Researcher: The target is a secreted protein from Erysipelotrichaceae.

Target sequence: MRKMIAAAAAMMLSFTVISAKGTTVHAEDAMGTGGRIYFNNGYSVALNWADPFDAYAVQSITDAQDSAVEESYGGSTLIADHNTQGFDVIKQYGVGSTMKIIDEQGNTTTYVCISYYPSVSWYNGIVTLPDGRDAWYGDSALWLKTCNSDGTNTVSYWTPLWY

Starting minibinder sequence: NKEEKLKEKVKNASEPFRKNLIEVIEGLFDGEKYGGSKAYLKAHEKVVATASIEDLRKLFPDYSEEDLKIVLKALKKSPGFLIIFLNFLYKN

The predicted pose of the binder on its target:
Amino acid sequence: MRKMIAAAAAMMLSFTVISAKGTTVHAEDAMGTGGRIYFNNGYSVALNWADPFDAYAVQSITDAQDSAVEESYGGSTLIADHNTQGFDVIKQYGVGSTMKIIDEQGNTTTYVCISYYPSVSWYNGIVTLPDGRDAWYGDSALWLKTCNSDGTNTVSYWTPLWY
Amino acid sequence: NKEEKLKEKVKNASEPFRKNLIEVIEGLFDGEKYGGSKAYLKAHEKVVATASIEDLRKLFPDYSEEDLKIVLKALKKSPGFLIIFLNFLYKN
Repeated sequence: MRKMIAAAAAMMLSFTVISAKGTTVHAEDAMGTGGRIYFNNGYSVALNWADPFDAYAVQSITDAQDSAVEESYGGSTLIADHNTQGFDVIKQYGVGSTMKIIDEQGNTTTYVCISYYPSVSWYNGIVTLPDGRDAWYGDSALWLKTCNSDGTNTVSYWTPLWY
Repeated sequence: NKEEKLKEKVKNASEPFRKNLIEVIEGLFDGEKYGGSKAYLKAHEKVVATASIEDLRKLFPDYSEEDLKIVLKALKKSPGFLIIFLNFLYKN
């Protein structure tokens, strides 16, 4: 019998991508839509859901003030915004950093950063990590993303803490 | 409270591994200690420099040596895995 923490360790050591196999990315129910994400330096931004395949909606949400897009990818969530509107704050928060999301119902979830990638490619809604994995692996995964000036992206992977 | 619950999960670890784990736990509950600084990476280095199979066996007495080696290797290689490791101890 393989214990769960040893299995998780083996996955992280292998750098083998456990992609969402054959996954069609689906817009999820707007659970959590209309909430806010709060960083420890006092910056916060409202979260607005969009279908990840509706590029116009995604652009409109990220172009608006006090608005970051929240997109769902097969059970994982991406939160993204322009680096010029304050979301560049995520570049300050690497592994071990915490932040909070307060949903529309007022429920607070604390997240901790477990991976930080300062410069990765984004293509067609998919972030390819340096090890070849897509950025949406694992259930309940939360990704934060913002652009760099050179066209690459800063991306970080977060998980709920003490749940 | 949650911090004390997690500290109880590591009480049987050997020194200095236990002390270094406690430091990380306290930092994660602080909310600001590791906020984007290299402080977490330094705390992680201290944990892994003092971690051994024997330390892990005390936390997981029914794990095989092969599984403990895999866990130790992941702890050493991935700072993020230490957080996953602590979150797992909290839950279980």

Modeller: All structures and effects on binding here are computed, not measured, and reflect how a structure prediction model judges the interface.

Researcher: What does Tyr63Phe do to the binder?

Modeller: Predicted binding is essentially unchanged. In this binder loop, tyrosine lies against the target's Lys3 and Ile5, and phenylalanine against Arg2 and Ile5, so the hydroxyl seems dispensable. The starting design remains the template, the best design so far, on which each mutant is built.

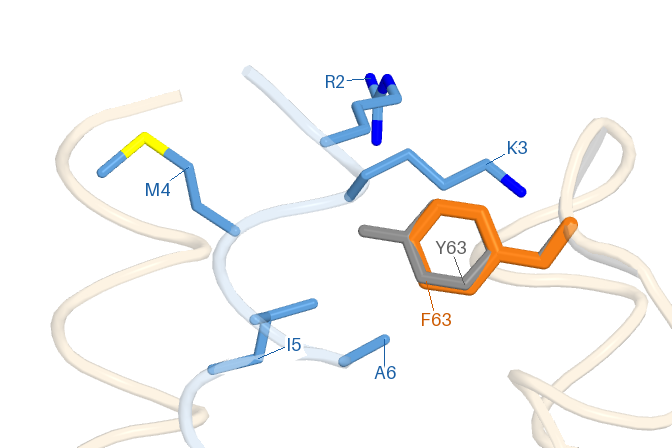
Tyr63Phe near target Arg2, Lys3 and Ile5, with the old side chain gray, the new one orange and target residues blue. Each close-up shows one of several predicted models, with close polar atoms joined by dashes; some don't hold up in repeat predictions, and the text doesn't count them.

Researcher: And Leu28Asn with Gly35Ile?

Modeller: That brings a large predicted loss. Binder Leu28, in helix 2, rests on target Trp162, while the loop residue Gly35 grazes target Gln92, Tyr93 and Ser97. The mutant cannot be placed reliably. Losing a hydrophobic side chain or crowding the loop could be responsible.

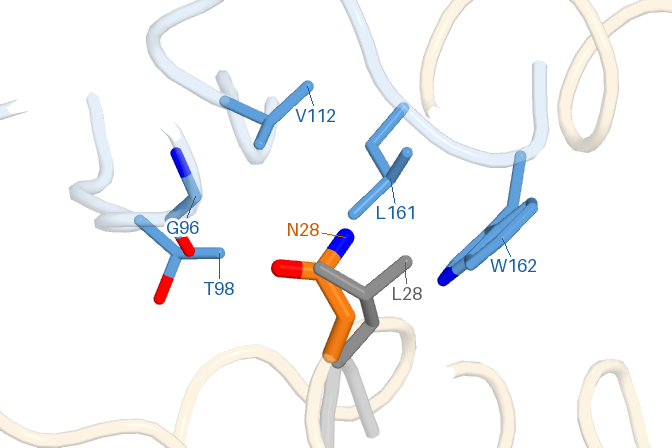
Leu28Asn, overlaid on the template's pose, near target Leu161 and Trp162.

Researcher: What about Tyr40Phe?

Modeller: There is no real predicted change, so the template stays. Either ring reaches from binder helix 3 to target Val95 and Gly96, suggesting that this contact needs no hydroxyl.

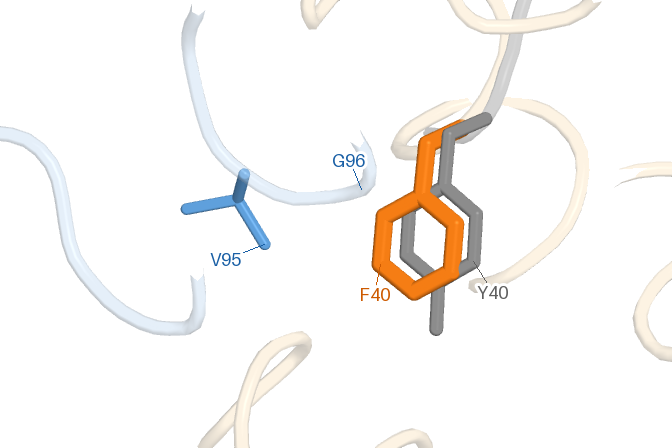
Tyr40Phe beside target Val95 and Gly96.

Researcher: How does Leu28Ile with Ser78Pro fare?

Modeller: It is predicted to be neutral and is not kept. Binder Ile28 only brushes target Trp162, whereas Pro78, in a loop, settles against target Met12 and Leu13, where serine made little contact. The two effects may cancel.

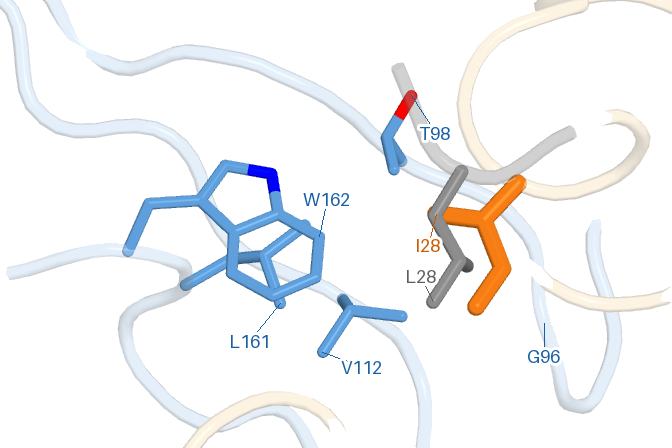
Leu28Ile near target Gly96, Thr98, Leu161 and Trp162.

Researcher: And Ile83Phe with Tyr90Leu?

Modeller: The predicted loss is large. In the template's helix 6, Ile83 sits on target Val112 and Ile114, and Tyr90 on target Trp162. The mutant has no dependable pose. Phenylalanine may fit poorly against the target strand, or leucine may cover the tryptophan less well.

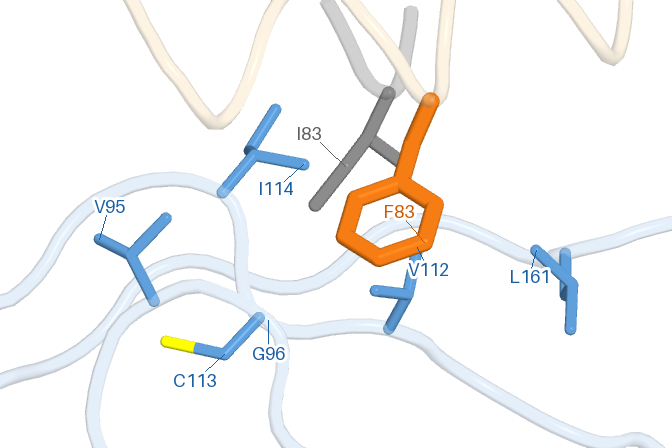
Ile83Phe near target Val112 and Ile114.

Researcher: Does Asp67Glu matter?

Modeller: Predicted binding holds level, and the template stands. Asp67, in binder helix 5, forms a salt bridge with target Arg2, while the longer glutamate pairs with Lys3. Both touch target Ala6, so one ion pair apparently substitutes for another.

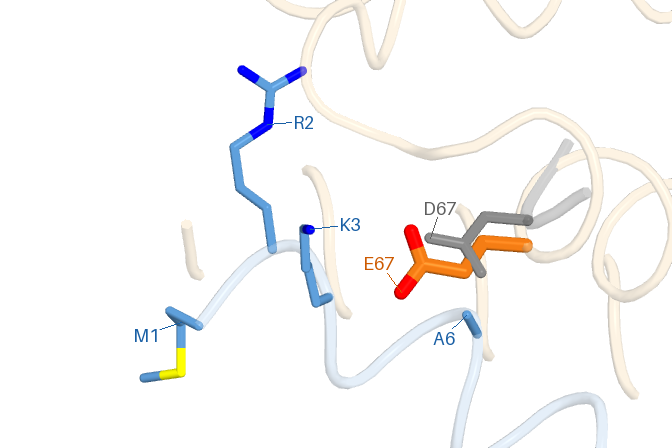
Asp67Glu near target Arg2, Lys3 and Ala6.

Researcher: What comes of Tyr63Leu, Lys73Ala, Pro79Arg and Lys91Asp together?

Modeller: A predicted loss. In the template, Tyr63 contacts target Lys3 and Ile5, and Lys73 contacts target Leu13. Binder Pro79 and Lys91 only skim target Val95 and Tyr163, respectively. The mutant's placement is uncertain, and no single edit can be blamed.

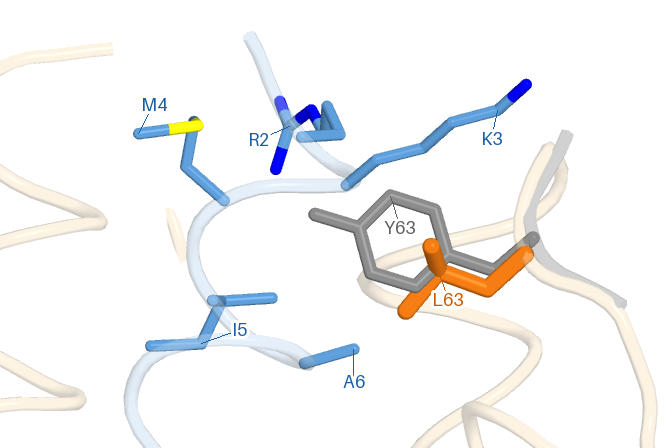
Tyr63Leu near target Lys3 and Ile5.

Researcher: What about Gly35Ser with Gly80Met?

Modeller: This mutant shows a large predicted loss, with no trustworthy pose. Binder Gly35 lies near target Tyr93 and Ser97, and Gly80, in helix 6, near target Met12, Val95 and Ile114. Glycine allows close approach and unusual backbone angles, so either site may resist a side chain.

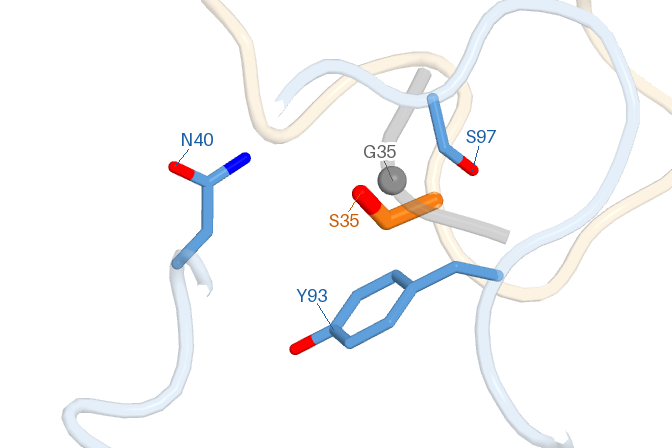
Gly35Ser near target Asn40, Tyr93 and Ser97.

Researcher: And Val71Gln, Ile84Tyr, Leu86Tyr and Tyr90Asp?

Modeller: Together they give a large predicted loss. The template's Val71 meets target Ile5 and Ala6, its Ile84 meets Met12 and Ile114, and its Leu86 and Tyr90 meet Trp162. The new contacts cannot be read reliably, but adding polarity and bulk plausibly disrupts these hydrophobic patches.

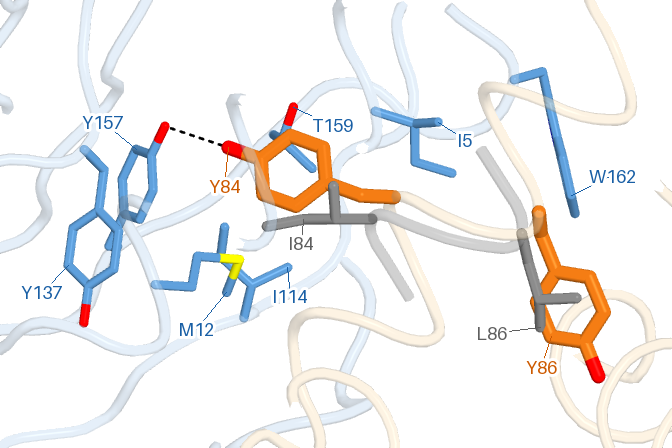
Ile84Tyr and Leu86Tyr near target Met12, Ile114 and Trp162.

Researcher: What does Asn87Ile do?

Modeller: It gives a predicted gain and becomes the template. Asn87, in binder helix 6, hydrogen-bonds to the backbone of target Pro160 and Trp162 and lies against Leu161 and Trp162. Isoleucine gives up the bonds but keeps the packing. Elsewhere, binder Phe85 picks up target Ile5, and binder Leu86 eases off Trp162. Burying a nonpolar side chain may more than repay the lost bonds.

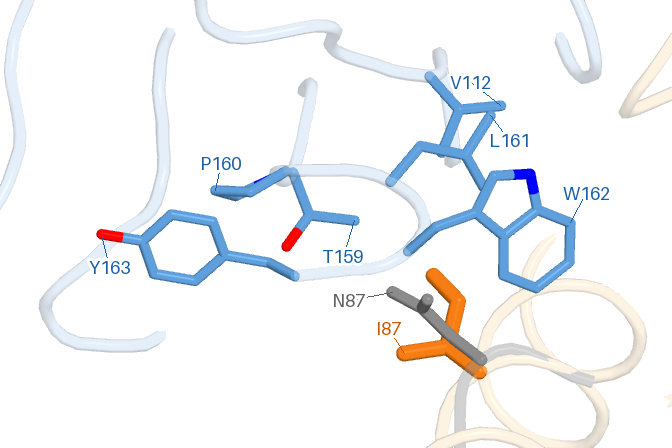
Asn87Ile near target Pro160, Leu161 and Trp162.

Researcher: How about Asp62Gln, Leu86Glu, Leu89Tyr and Asn92Pro?

Modeller: A large loss is predicted, and the binding pose is unresolved. The template's loop residues Asp62 and Asn92 make no consistent target contact, while its Leu86 and Leu89 only graze target Trp162 and Ile5, respectively. Those contacts do not explain the result.

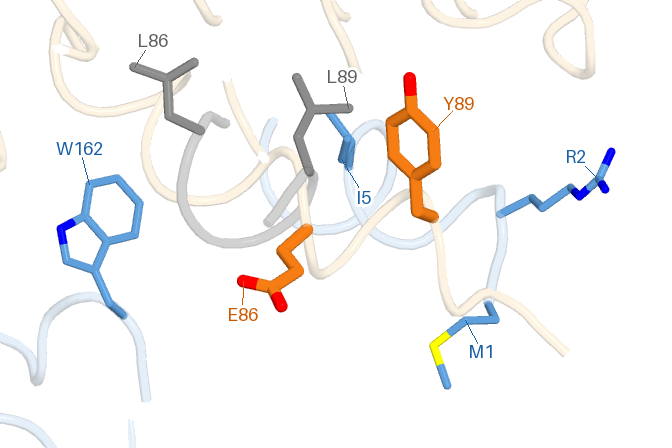
Leu86Glu and Leu89Tyr, overlaid on the template's pose, near target Ile5 and Trp162.

Researcher: And Lys73Glu?

Modeller: The prediction hardly moves, so the template keeps lysine. Both side chains lean from binder helix 5 onto target Leu13, which suggests that the contact uses their carbon stems regardless of charge.

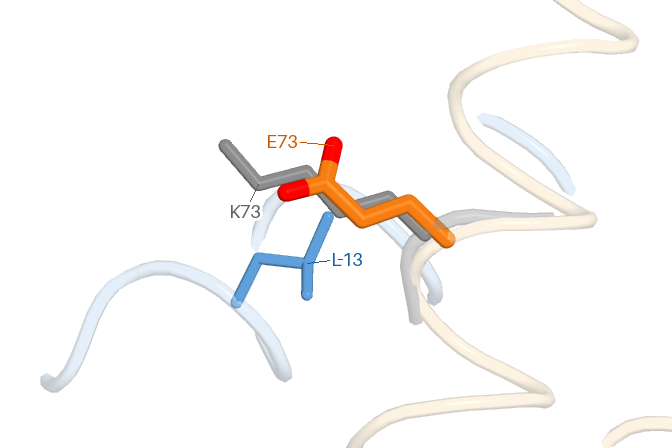
Lys73Glu beside target Leu13.

Researcher: What comes of Ile70Glu, Val71Ile, Ile87Gln and Phe88His together?

Modeller: A predicted gain, and all four enter the template. In binder helix 5, Glu70 keeps target Ala9 and Ala10 and adds Leu13, while Ile71 stays on Ile5 and Ala6. In helix 6, His88 retains target Met4 and Ile5 but lets go of Ala8.

Binder Gln87 still lies against target Trp162 and, unlike isoleucine, hydrogen-bonds to Thr159 and the backbone of Pro160 and Leu161. Its longer reach may place the amide better than asparagine did, though no edit is isolated here. The gain comes despite binder Gly31 and Tyr34 losing backbone hydrogen bonds to target Asn40 and Ser97.

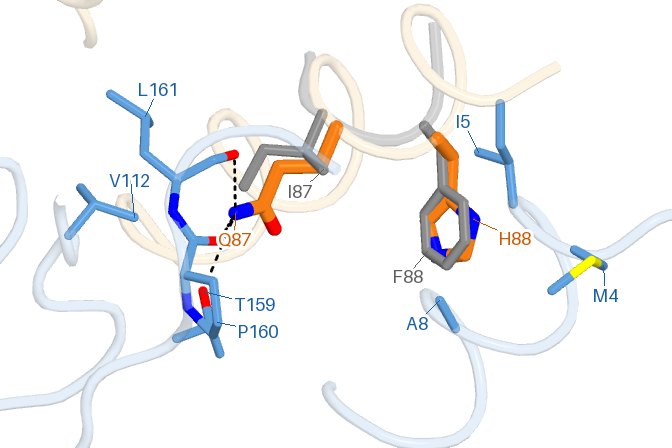
Ile87Gln and Phe88His near target Met4, Ile5, Thr159, Pro160 and Leu161.

Researcher: Does Tyr63His make a difference?

Modeller: Not appreciably in predicted binding, and it is not carried forward. The template's Tyr63 touches target Lys3. Histidine adds Arg2 and Ile5, with a hydrogen bond to the Arg2 backbone, so extra contacts need not mean a gain.

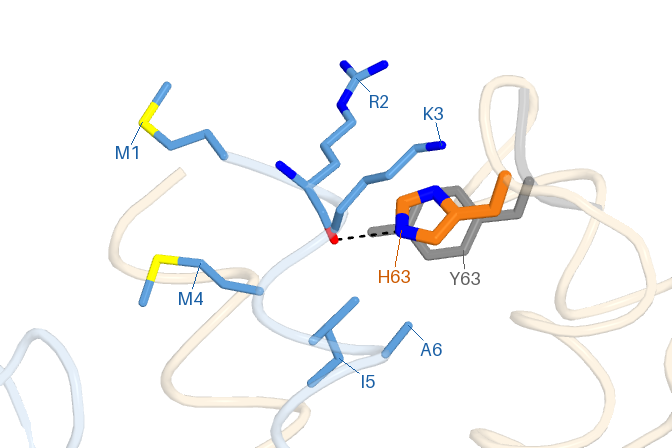
Tyr63His near target Arg2, Lys3 and Ile5.

Researcher: What about Asp67Pro?

Modeller: Neither gain nor loss is predicted, and the template stays. Binder Asp67 here pairs with target Lys3 and touches Ala6, whereas proline makes no lasting contact. The salt bridge seems to contribute little.

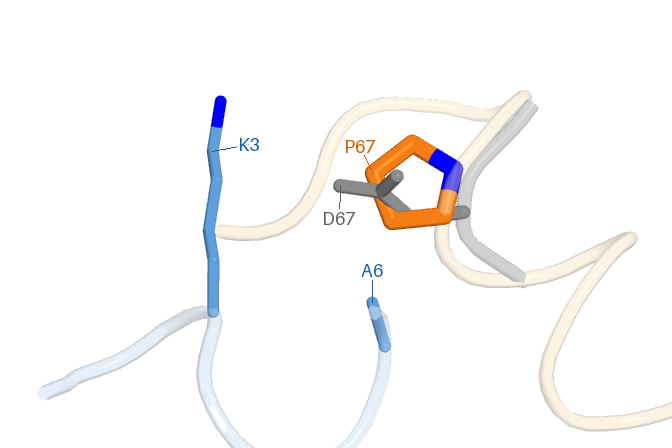
Asp67Pro near target Lys3 and Ala6.

Researcher: And Leu28Tyr with Ser78Asp?

Modeller: The pair yields a predicted gain and joins the template. Binder Leu28 lies on target Leu161 and Trp162. Tyrosine instead spreads over Gly96, Thr98, Val112 and Leu161 and hydrogen-bonds to the Gly96 backbone. Nearby, binder Tyr34, Gly35 and Ser37 gain backbone hydrogen bonds to target Thr98, Asn40 and Ser97, respectively, as binder Gly31 loses its bond to Thr98.

Binder Asp78, like the serine, makes only glancing contact. A ring with a polar tip seems well suited to this mix of nonpolar surface and exposed backbone, but its effect cannot be separated from that of Asp78.

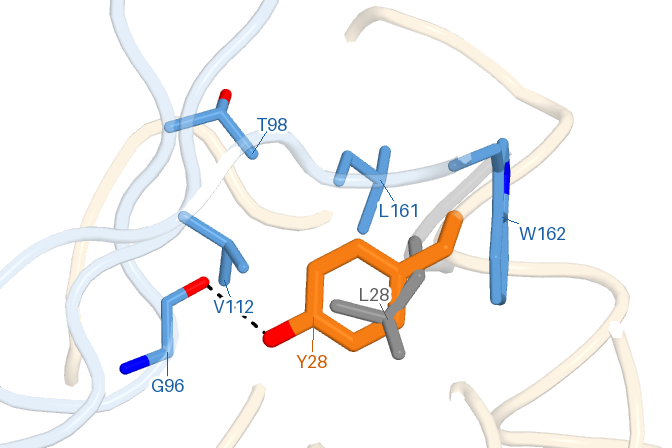
Leu28Tyr near target Gly96, Thr98, Val112 and Leu161.

Researcher: How does Ile71Val with Gly80Leu fare?

Modeller: It suffers a large predicted loss and cannot be positioned with confidence. The template's Ile71 contacts target Ile5 and Ala6, as valine does in earlier templates. Suspicion therefore falls on Gly80Leu, which may crowd target Met12, Val95 and Ile114. That would also fit the mutant containing Gly80Met.

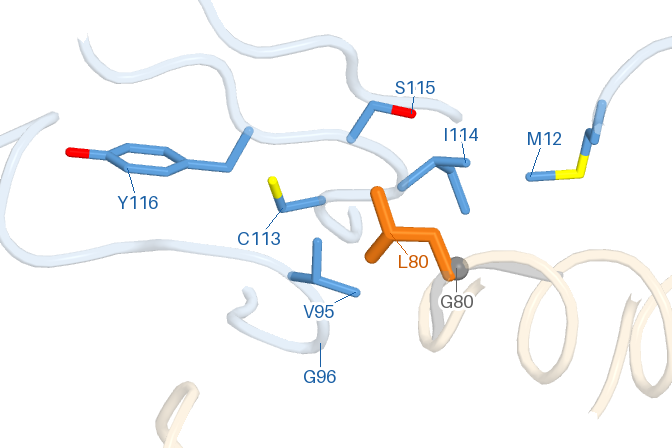
Gly80Leu, overlaid on the template's pose, near target Met12, Val95 and Ile114.

Researcher: What about Tyr28Trp with Ile83Met?

Modeller: The result is a large predicted loss, without a reliable pose. Tryptophan is bulkier than binder Tyr28 and may be unable to reproduce its bond to target Gly96. Methionine replaces the branched side chain resting on target Val112 and Ile114 with a more flexible one. Either edit could be responsible.

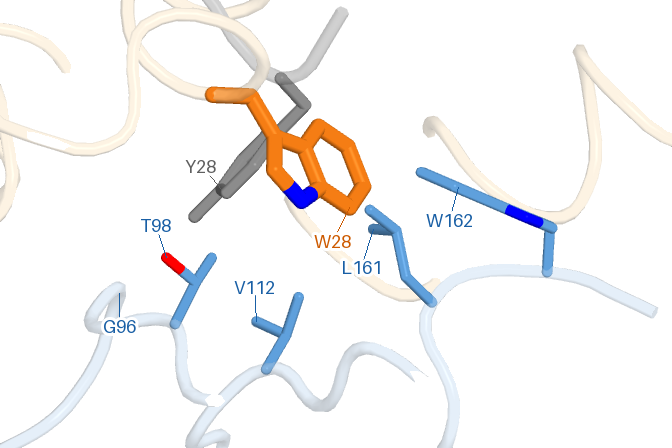
Tyr28Trp near target Gly96, Thr98, Val112 and Leu161.

Researcher: Which design is best overall?

Modeller: The template carrying Leu28Tyr, Ile70Glu, Val71Ile, Ser78Asp, Asn87Gln and Phe88His. It shows a large predicted gain over the start, with a confidently modelled interface.

Final sequence: NKEEKLKEKVKNASEPFRKNLIEVIEGYFDGEKYGGSKAYLKAHEKVVATASIEDLRKLFPDYSEEDLKEILKALKKDPGFLIIFLQHLYKN

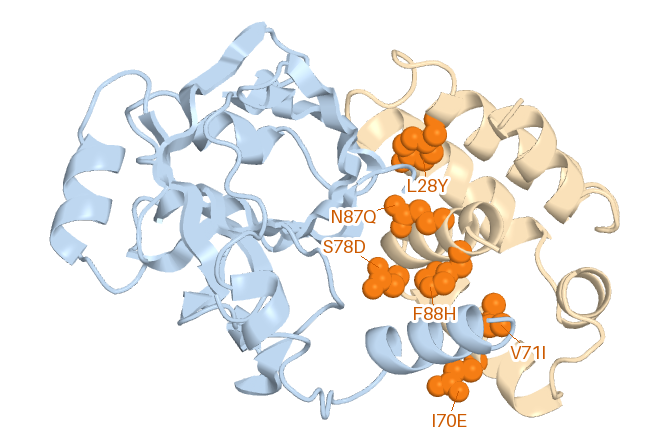
The final complex, with the target pale blue, the binder pale orange and side chains that differ from the start as orange spheres.

Researcher: So what does this target want from a binder?

Modeller: The predictions favor mostly nonpolar coverage of three target patches. Binder Ile71, Ala74, Phe81 and Phe85 cover the target helix from Ile5 to Leu13. Binder Ile83 and Ile84 cover the strand bearing Val112 and Ile114, and binder Leu6, Phe29 and Tyr90 gather around Trp162.

They also favor side chains that both pack and reach the target backbone: tyrosine at binder position 28 and glutamine at 87, although each arrives with other edits. Isoleucine at 87 is the only edit to give a predicted gain alone. Binder positions 63, 67 and 73 tolerate the single edits tried, and position 40 accepts phenylalanine.

The predictions argue against enlarging binder Gly35 or Gly80, replacing Ile83, putting asparagine or tryptophan at 28, or adding charge or bulk at 84, 86, 89 and 90. These warnings all come from combined edits, so the blame on any one position remains an inference.